Two phenylalanines sit side by side on a helix at the surface of this target, their broad, greasy rings available to whatever docks there. Nearby are a proline on the same helix, a loop with exposed backbone, and a cluster of positive charge. A binder has to satisfy all of these at once, and that makes the site a good teaching case.

The target is a DUF473 domain-containing protein from Methanosarcinaceae, a family of methane-producing archaea; "DUF" marks a domain of unknown function. The binder is a nanobody, a single antibody domain that reaches its target mainly through three loops, CDR1, CDR2 and CDR3. Residues are numbered sequentially along each chain shown, not by an antibody scheme.

Target sequence: MEYIALTGIADSVIEILKKHELRTLEIRNPQNFFGVLGLNAGDSVLLTSTSLQDLTDGTSGLIAKVIQKEISVHSFVSSNDLYIEERETLSARIQLECRHMARVRSVISNEIGKPVRVDARDISCYEAR

Starting nanobody: QVQLVESGGGLVQAGGSLRLSCAASGSTFSDMVMGWYRQAPGKQRELVAVIFWDGKTNYADSVEGRSTISSDNAKNTVYLQLSSLKPEDTAVYYCNAMEEDPRDQNEILLYWGQGTQVTVSS

In silico complex, binder last:
């Protein structure tokens, strides 16, 4: 199965999602943000605590269904003695429903500015750590 | 540095259609995610549609089935076709370009157009 992967998700967040089965996450990391842009409600996504750099075959992940997403643009002003700077940041809020575990068989793409894509085989929740 | 210029906004009756255009200059599309956002008075700016440099698209739920984002790479132009317009679609529509900052991979570089007003009368 091919999935968009969200990487570097804290283990504690993944464990909460397993226990409560439904959770909303805030995504600020650029690579994961591009991944969320590529997702629609009803899609499945792989979440892993493994970093993008360490993602490889054998990596374990949680498969979740996208229930909904919201993209937010945030503006703030910063200043110092020399100048005033207005900056914008992007974030996504994504509501996920836990489905099952999977193990990565191969990384299909991980290029800068693209969603991370993996091929993974489904496994039972009890087989994953 | 990327400059974005929107056009095609205006007043339209409910049920009508509009095509918004965004011309980009100063750089190429090849490594960018392009998109349209909108902002109604008193509300946060929200995503409408995005198009990746490989042609894949994604739409907000509120416009899915009523909008089409497309690009013409030869003209460095992105389009948003809106149809079956509703009064709640009234907003300023902004063209956006995004890329990873080559100097800091933890940052997204954002470029915005000036916006074009779309007003849908009932």
């Amino acid at each position: 199965m091919e999935y968009i992967a969200l990487t570097g998700i804290a283990d504690s967040v993944i464990e909460i999602l397993k226990k409560h089965e439904l959770r909303t996450l805030e995504i600020r990391n650029p690579q994961n943000f591009f991944g969320v842009l590529g997702l629609n409600a009803g899609d499945s996504v792989l979440l892993t605590s493994t970093s993008l750099q360490d993602l490889t075959d054998g990596t374990s992940g949680l498969i979740a269904k996208v229930i909904q997403k919201e993209i937010s643009v945030h503006s703030f002003v910063s200043s110092n003695d020399l100048y005033i700077e207005e900056r914008e940041t992007l974030s996504a809020r994504i509501q996920l429903e836990c489905r099952h575990m999977a193990r990565v068989r191969s990384v299909i793409s991980n290029e800068i500015g693209k969603p991370v894509r993996v091929d993974a085989r489904d496994i039972s929740c009890y087989e994953a750590r | 540095q990327v400059q974005l210029v929107e056009s095609g906004g205006g007043l339209v009756q409910a049920g009508g259609s509009l095509r918004l255009s965004c011309a980009a200059s100063g750089s190429t599309f090849s490594d960018m995610v392009m998109g349209w956002y909108r902002q109604a008075p008193g509300k946060q700016r929200e995503l409408v549609a995005v198009i990746f440099w490989d042609g894949k698209t994604n739409y907000a739920d509120s416009v899915e089935g009523r909008s089409t984002i497309s690009s013409d790479n030869a003209k460095n132009t992105v389009y948003l076709q809106l149809s079956s317009l509703k009064p709640e679609d009234t907003a300023v529509y902004y063209c956006n370009a995004m890329e990873e900052d080559p100097r800091d991979q933890n940052e997204i570089l954002l470029y915005w157009g000036q916006g074009t007003q779309v007003t849908v009368s009932s």

The structures and the binding outcomes below are all computational estimates, drawn from predicted interfaces; none has been measured.

The paired rings are the target's F33 and F34, with P30 one helical turn earlier. L37, G38, L39 and N40 follow, then a strand carrying V73, another carrying E88, T89 and L90, and a loop running from E111 to P115. In the starting model, the nanobody's CDR2 lies over L37, G38 and K114, while its CDR3 reaches P30, F33, L90 and I112. Each mutant below is compared with the incumbent, the best design so far. Try to guess each result from the chemistry before reading it.

We begin in CDR3 with E100I. In the starting model, the binder's E100 packs against the target's P30 and I112 and hydrogen-bonds to the backbone of G113. E100I probably improves binding, by this prediction, and becomes the incumbent. I100 gives up the hydrogen bond but packs against P30, Q31, F34, I112 and G113. The likely reason is that a greasy side chain suits this largely nonpolar patch better than a charged one.

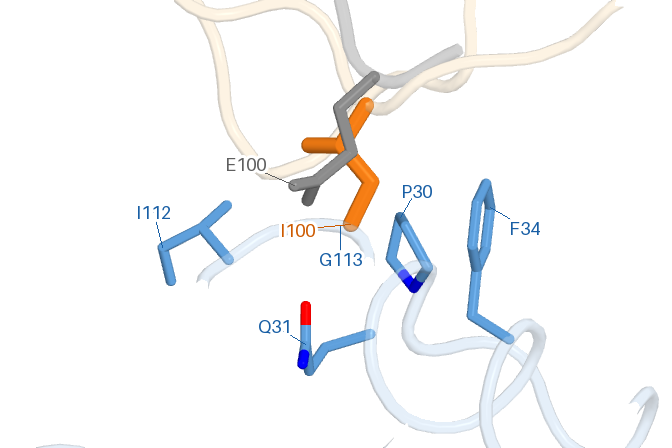
Close-up of E100I, with the old side chain in gray, the new one in orange and target residues P30, Q31, F34, I112 and G113 in blue. Only one of the repeated predictions is pictured each time, with dashes for its possible hydrogen bonds; the text counts only contacts that most of the models share.

The next mutant is S30Q/I100H/Q105F. The binder's S30, in CDR1, just grazes the target's K114; I100 has the broad contacts described above; Q105, in CDR3, packs on I112. The triple substitution makes predicted binding weaker, so the incumbent stays. Q30 loses its touch on the target, H100 keeps only I112, and F105 still packs on I112. The shrunken contact at position 100 is a plausible cause, since histidine is more polar than isoleucine, but the three changes came together and cannot be separated.

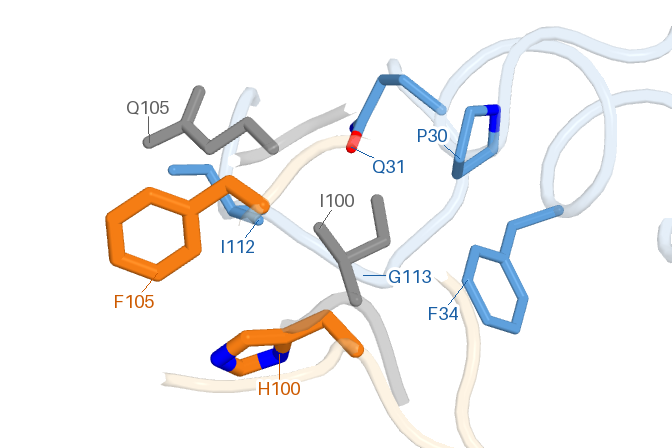
Close-up of I100H and Q105F, with target residues P30, Q31, F34, I112 and G113 drawn.

F29L/I100E/N106D puts glutamate back at position 100. The binder's F29, in CDR1, has no steady contact with the target, and N106, in CDR3, only brushes P30. The mutant is likely, relative to the incumbent, to be strongly detrimental to binding the target, and it is set aside. E100 recovers its hydrogen bond to the backbone of G113 but packs on G113 alone, while L29 and D106 touch no more than their predecessors did. One polar bond apparently does not repay the lost greasy contact, though the other two substitutions may share in so large a predicted drop.

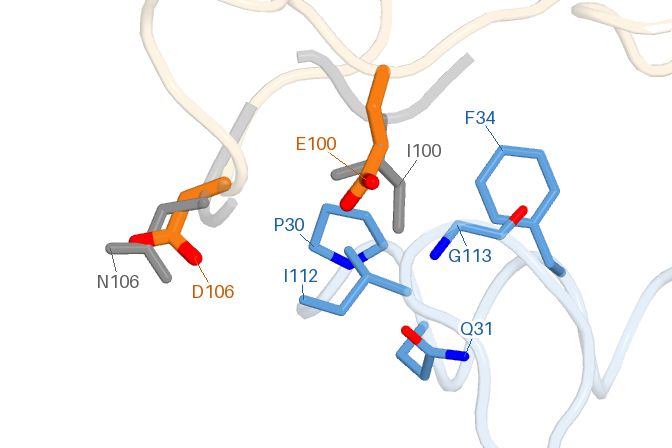
Close-up of I100E and N106D, with target residues P30, Q31, F34, I112 and G113 drawn.

V50L/E99V tests two lightly engaged positions. The binder's V50, in CDR2, skims the target's L37, and E99, in CDR3, skims F34. Versus the incumbent, V50L/E99V is predicted to bind equally well, so neither change is kept. L50 now packs properly on L37, and V99 stays at the edge of F34. Elsewhere F52 loses P115 and N58 loses a hydrogen bond to K69, so the modelled gain and losses may simply offset one another.

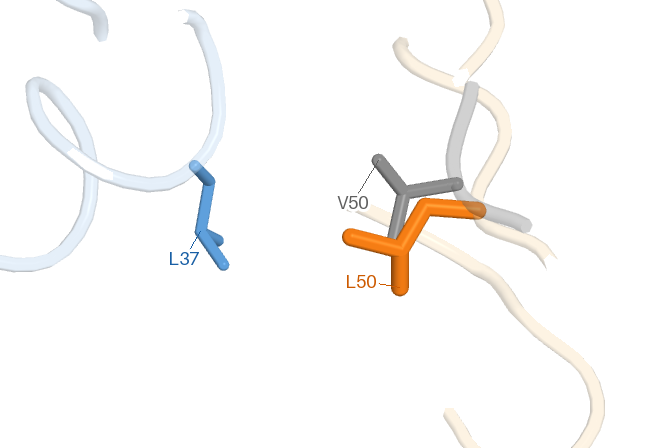
Close-up of V50L, with target residue L37 drawn.

F52Y/L110P changes one residue in CDR2 and one in CDR3. The binder's F52 packs on the target's L37, G38 and P115; L110 packs on T89 and L90. In silico, F52Y/L110P should raise affinity for the target, and both substitutions are carried forward. Y52 hydrogen-bonds to the backbone of F34 and G38 and packs on F34 and P115, while P110 only grazes the strand at E88, T89 and L90. The binder's D54 also forms a salt bridge with K114, a sensible pairing of opposite charges. Which substitution deserves the credit is unresolved.

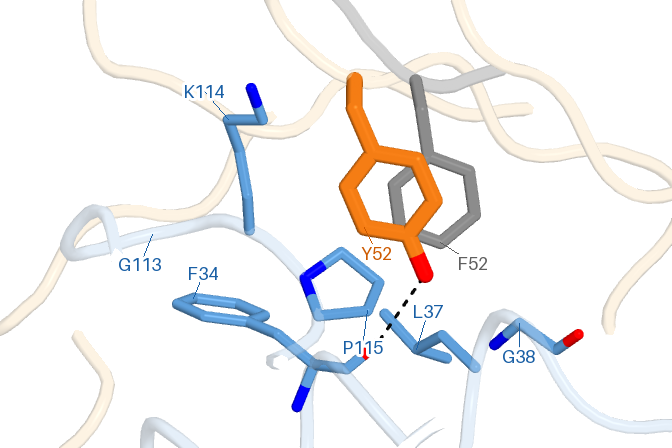
Close-up of F52Y, with target residues F34, L37, G38, G113, K114 and P115 drawn.

Y52F/E107D takes the new tyrosine back to phenylalanine, giving up those two backbone hydrogen bonds, and shortens an acidic CDR3 residue that barely meets P30. Y52F/E107D probably makes no difference to predicted binding, and the incumbent stands. F52 packs on F34, L37, G38, K114 and P115, and D107 touches P30 as faintly as E107 did. Wider ring packing may compensate for the lost hydrogen bonds.

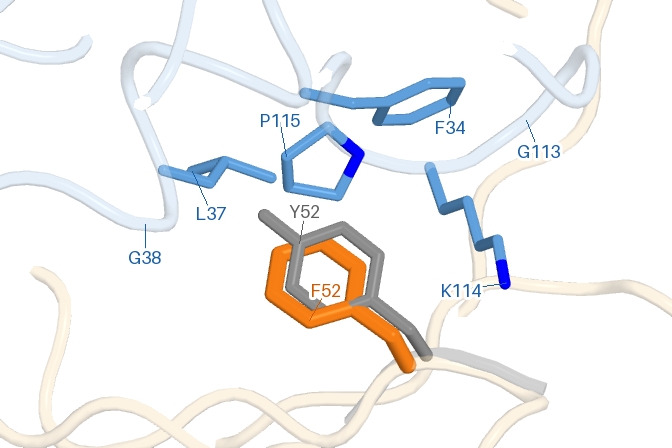
Close-up of Y52F, with target residues F34, L37, G38, G113, K114 and P115 drawn.

M98F/E107D repeats that aspartate and adds a change deeper in CDR3, where the binder's M98 packs on the target's F33, F34 and L90. The pair makes predicted binding much weaker, and the incumbent is retained. Yet F98 holds all three contacts and adds L37, and I100 picks up I112 and G113. The listed contacts do not explain the loss. Because E107D came with no predicted penalty alongside Y52F, suspicion falls on M98F, perhaps because a rigid ring adapts less easily than methionine's flexible chain.

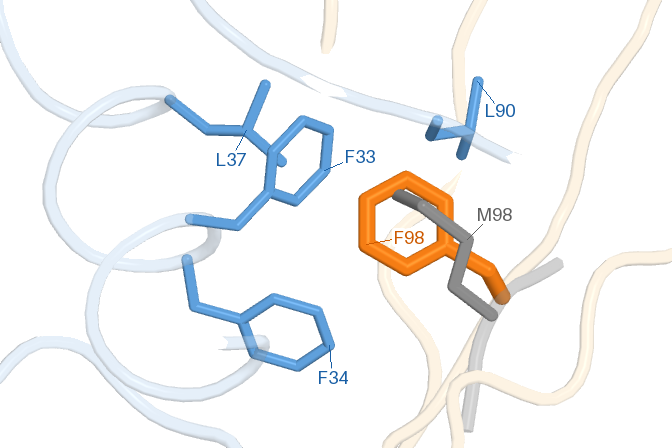
Close-up of M98F, with target residues F33, F34, L37 and L90 drawn.

Y59I/E107S/P110L spans CDR2 and CDR3. The binder's Y59 uses its own backbone, not its side chain, to hydrogen-bond with the target's N40; E107 and P110 make only glancing contacts. The mutant is likely, relative to the incumbent, to be detrimental to binding the target, and none of it is kept. I59 preserves the backbone bond, S107 still skims P30, and L110 packs on T89 and L90. W112 loses L90, but several other contacts appear, so the contact pattern gives no clear reason and the blame cannot be assigned.

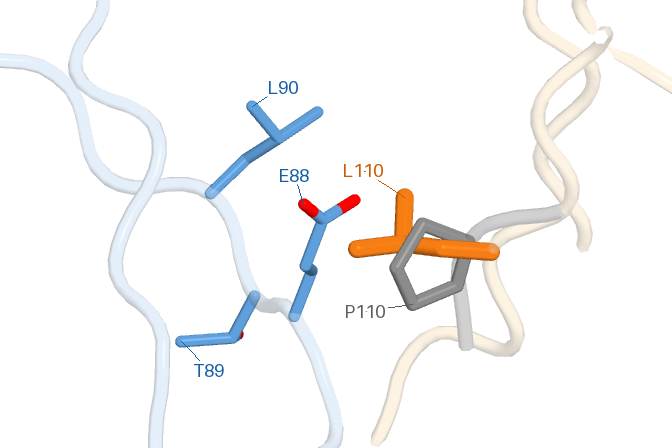
Close-up of P110L, with target residues E88, T89 and L90 drawn.

Y59F examines position 59 alone, removing just the tyrosine's hydroxyl group. The old residue's contact is again the backbone hydrogen bond to N40. Versus the incumbent, Y59F is predicted to bind equally well, and Y59 remains. F59 makes the same backbone bond, which fits the result: the part of the residue that changed was not in contact with the target.

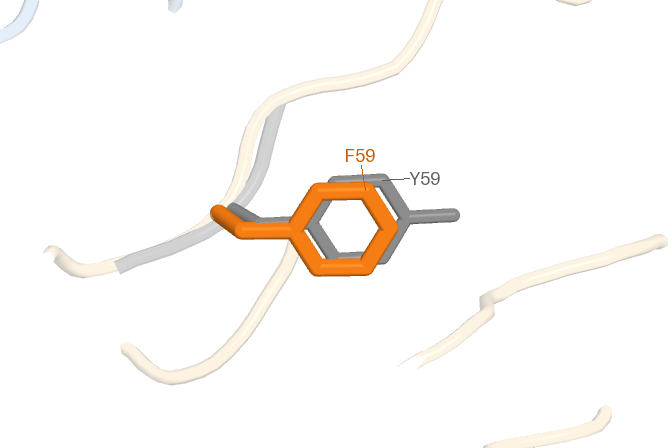
Close-up of Y59F, where no target residue is close enough to be drawn.

N58V/N106H turns to the centre of CDR2. The binder's N58 hydrogen-bonds to the backbone of the target's L37 and to N40, and packs on G38; N106 lightly touches R28 and P30. In silico, N58V/N106H should sharply lower affinity for the target, so the incumbent stays. V58 still packs on G38 but makes no hydrogen bonds, H106 touches what N106 did, and I108 loses F34. Valine's side chain cannot hydrogen-bond, which probably matters here, although N106H may contribute.

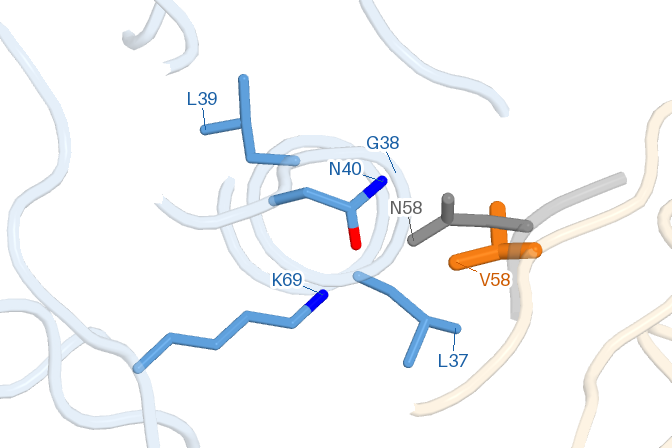
Close-up of N58V, with target residues L37, G38, L39, N40 and K69 drawn.

Y52F/Q105P/P110V again swaps the tyrosine, with its backbone hydrogen bonds to F34 and G38, for phenylalanine. It also changes two CDR3 residues with slight contacts: Q105 near P30, and P110 near E88, T89 and L90. Y52F/Q105P/P110V probably improves binding, on the computed evidence, and all three substitutions enter the incumbent. F52 packs on L37, G38, K114 and P115, while P105 and V110 touch the same residues as lightly as before. I100 regains I112 and V50 loses L37. These modest shifts do not reveal which substitution helps.

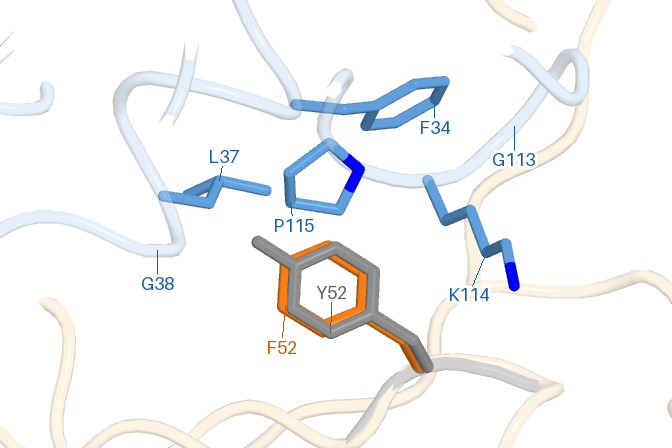
Close-up of Y52F, with target residues F34, L37, G38, G113, K114 and P115 drawn.

E99R reverses a charge in CDR3, at a residue with no steady contact in the incumbent. It makes predicted binding no different, and E99 stays. R99 only brushes F34, while Y37 gains V73 and V110 gains L90. A side chain this loosely engaged probably has little influence, whatever its charge.

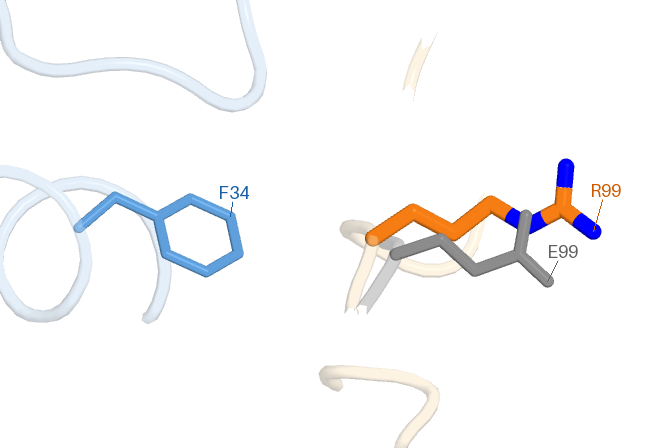
Close-up of E99R, with target residue F34 drawn.

I108W enlarges a CDR3 residue that packs on the target's P30, F33 and F34. The mutant is likely, relative to the incumbent, to be detrimental to binding the target, and I108 is kept. W108 holds all three contacts, adds L90 and hydrogen-bonds to T89, so the contacts alone would suggest the opposite. Tryptophan's much greater bulk may carry a cost that they do not show.

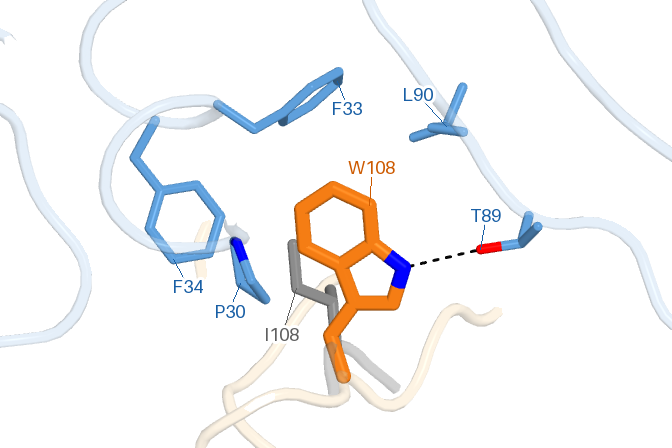
Close-up of I108W, with target residues P30, F33, F34, T89 and L90 drawn.

N58Q lengthens the asparagine by one carbon while keeping its amide. In the incumbent, N58 hydrogen-bonds to the backbone of L37 and L39 and to N40, and packs on G38. Versus the incumbent, N58Q is predicted to bind far worse, and it is rejected. Q58 keeps N40 and G38 but loses both backbone bonds. The same chemical group on a longer arm apparently does not fit the same place.

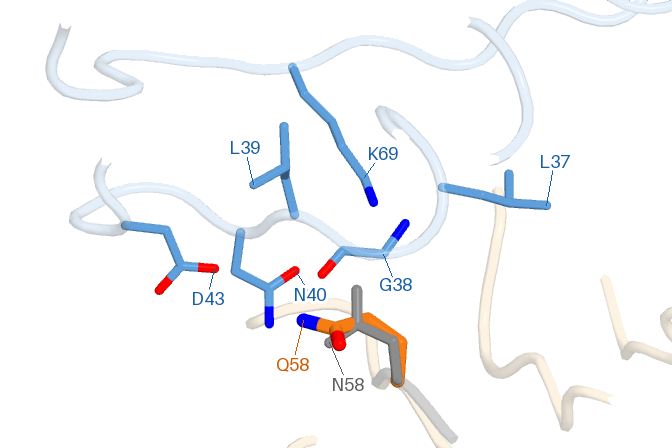
Close-up of N58Q, with target residues L37, G38, L39, N40, D43 and K69 drawn.

N58T replaces the same asparagine, and the same set of contacts, with a smaller polar residue. In silico, N58T should sharply lower affinity for the target, and N58 remains. T58 keeps the backbone bond to L37 and the packing on G38 but loses L39 and N40. The binder's D54 also loses its packing on K114. Threonine can hydrogen-bond, but it has no amide, which may be why only part of the network survives.

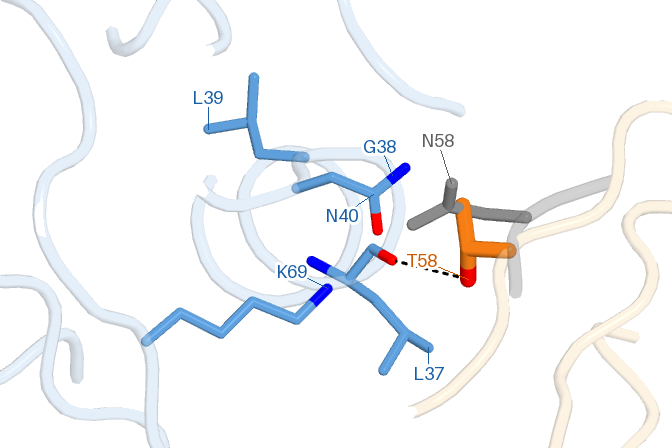
Close-up of N58T, with target residues L37, G38, L39, N40 and K69 drawn.

The overall best is therefore the incumbent that Y52F/Q105P/P110V produced. It differs from the starting nanobody by E100I, Q105P and L110V, with F52 back to its original identity, and it is predicted to bind far better than the start.

Final nanobody: QVQLVESGGGLVQAGGSLRLSCAASGSTFSDMVMGWYRQAPGKQRELVAVIFWDGKTNYADSVEGRSTISSDNAKNTVYLQLSSLKPEDTAVYYCNAMEIDPRDPNEILVYWGQGTQVTVSS

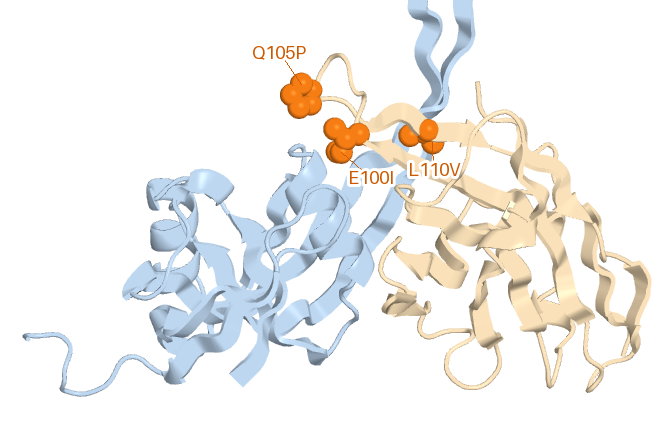
The whole final complex, with the target in pale blue, the binder in pale orange and the side chains that differ from the start as orange spheres.

What does this target want from a binder? The predictions favor, above all, asparagine at position 58, where its side chain can reach the backbone of L37 and L39 as well as N40. Valine, glutamine and threonine each lose part or all of that network, and every mutant carrying one is predicted to fall far behind. Polarity alone is not enough; the size and the amide both seem to matter.

Around P30, F34 and I112, the predictions favor a greasy residue at position 100. Isoleucine does well, while histidine and glutamate appear only in losing mutants, though with other changes alongside. Isoleucine at 108 is preferred to tryptophan, and methionine at 98 looks safer than phenylalanine. More contact is not automatically better, so avoid adding bulk just to fill space.

Position 52 wants an aromatic ring over the L37 to G38 turn and P115, and phenylalanine and tyrosine both serve. Position 110 may prefer compact valine or proline to leucine, but those changes never came alone, and the value of proline at 105 is equally unsettled. Positions 59 and 99 look tolerant of the single substitutions tried.

Finally, look at what was never varied. In the final model, the binder's D54 pairs with K114, R45 pairs with E88, and W53 hydrogen-bonds to the backbone of I112 and G113. These contacts make good chemical sense and are worth keeping, though their importance is inferred from the model alone. K56 sits close to R117, a like charge, and so is a reasonable place to question next.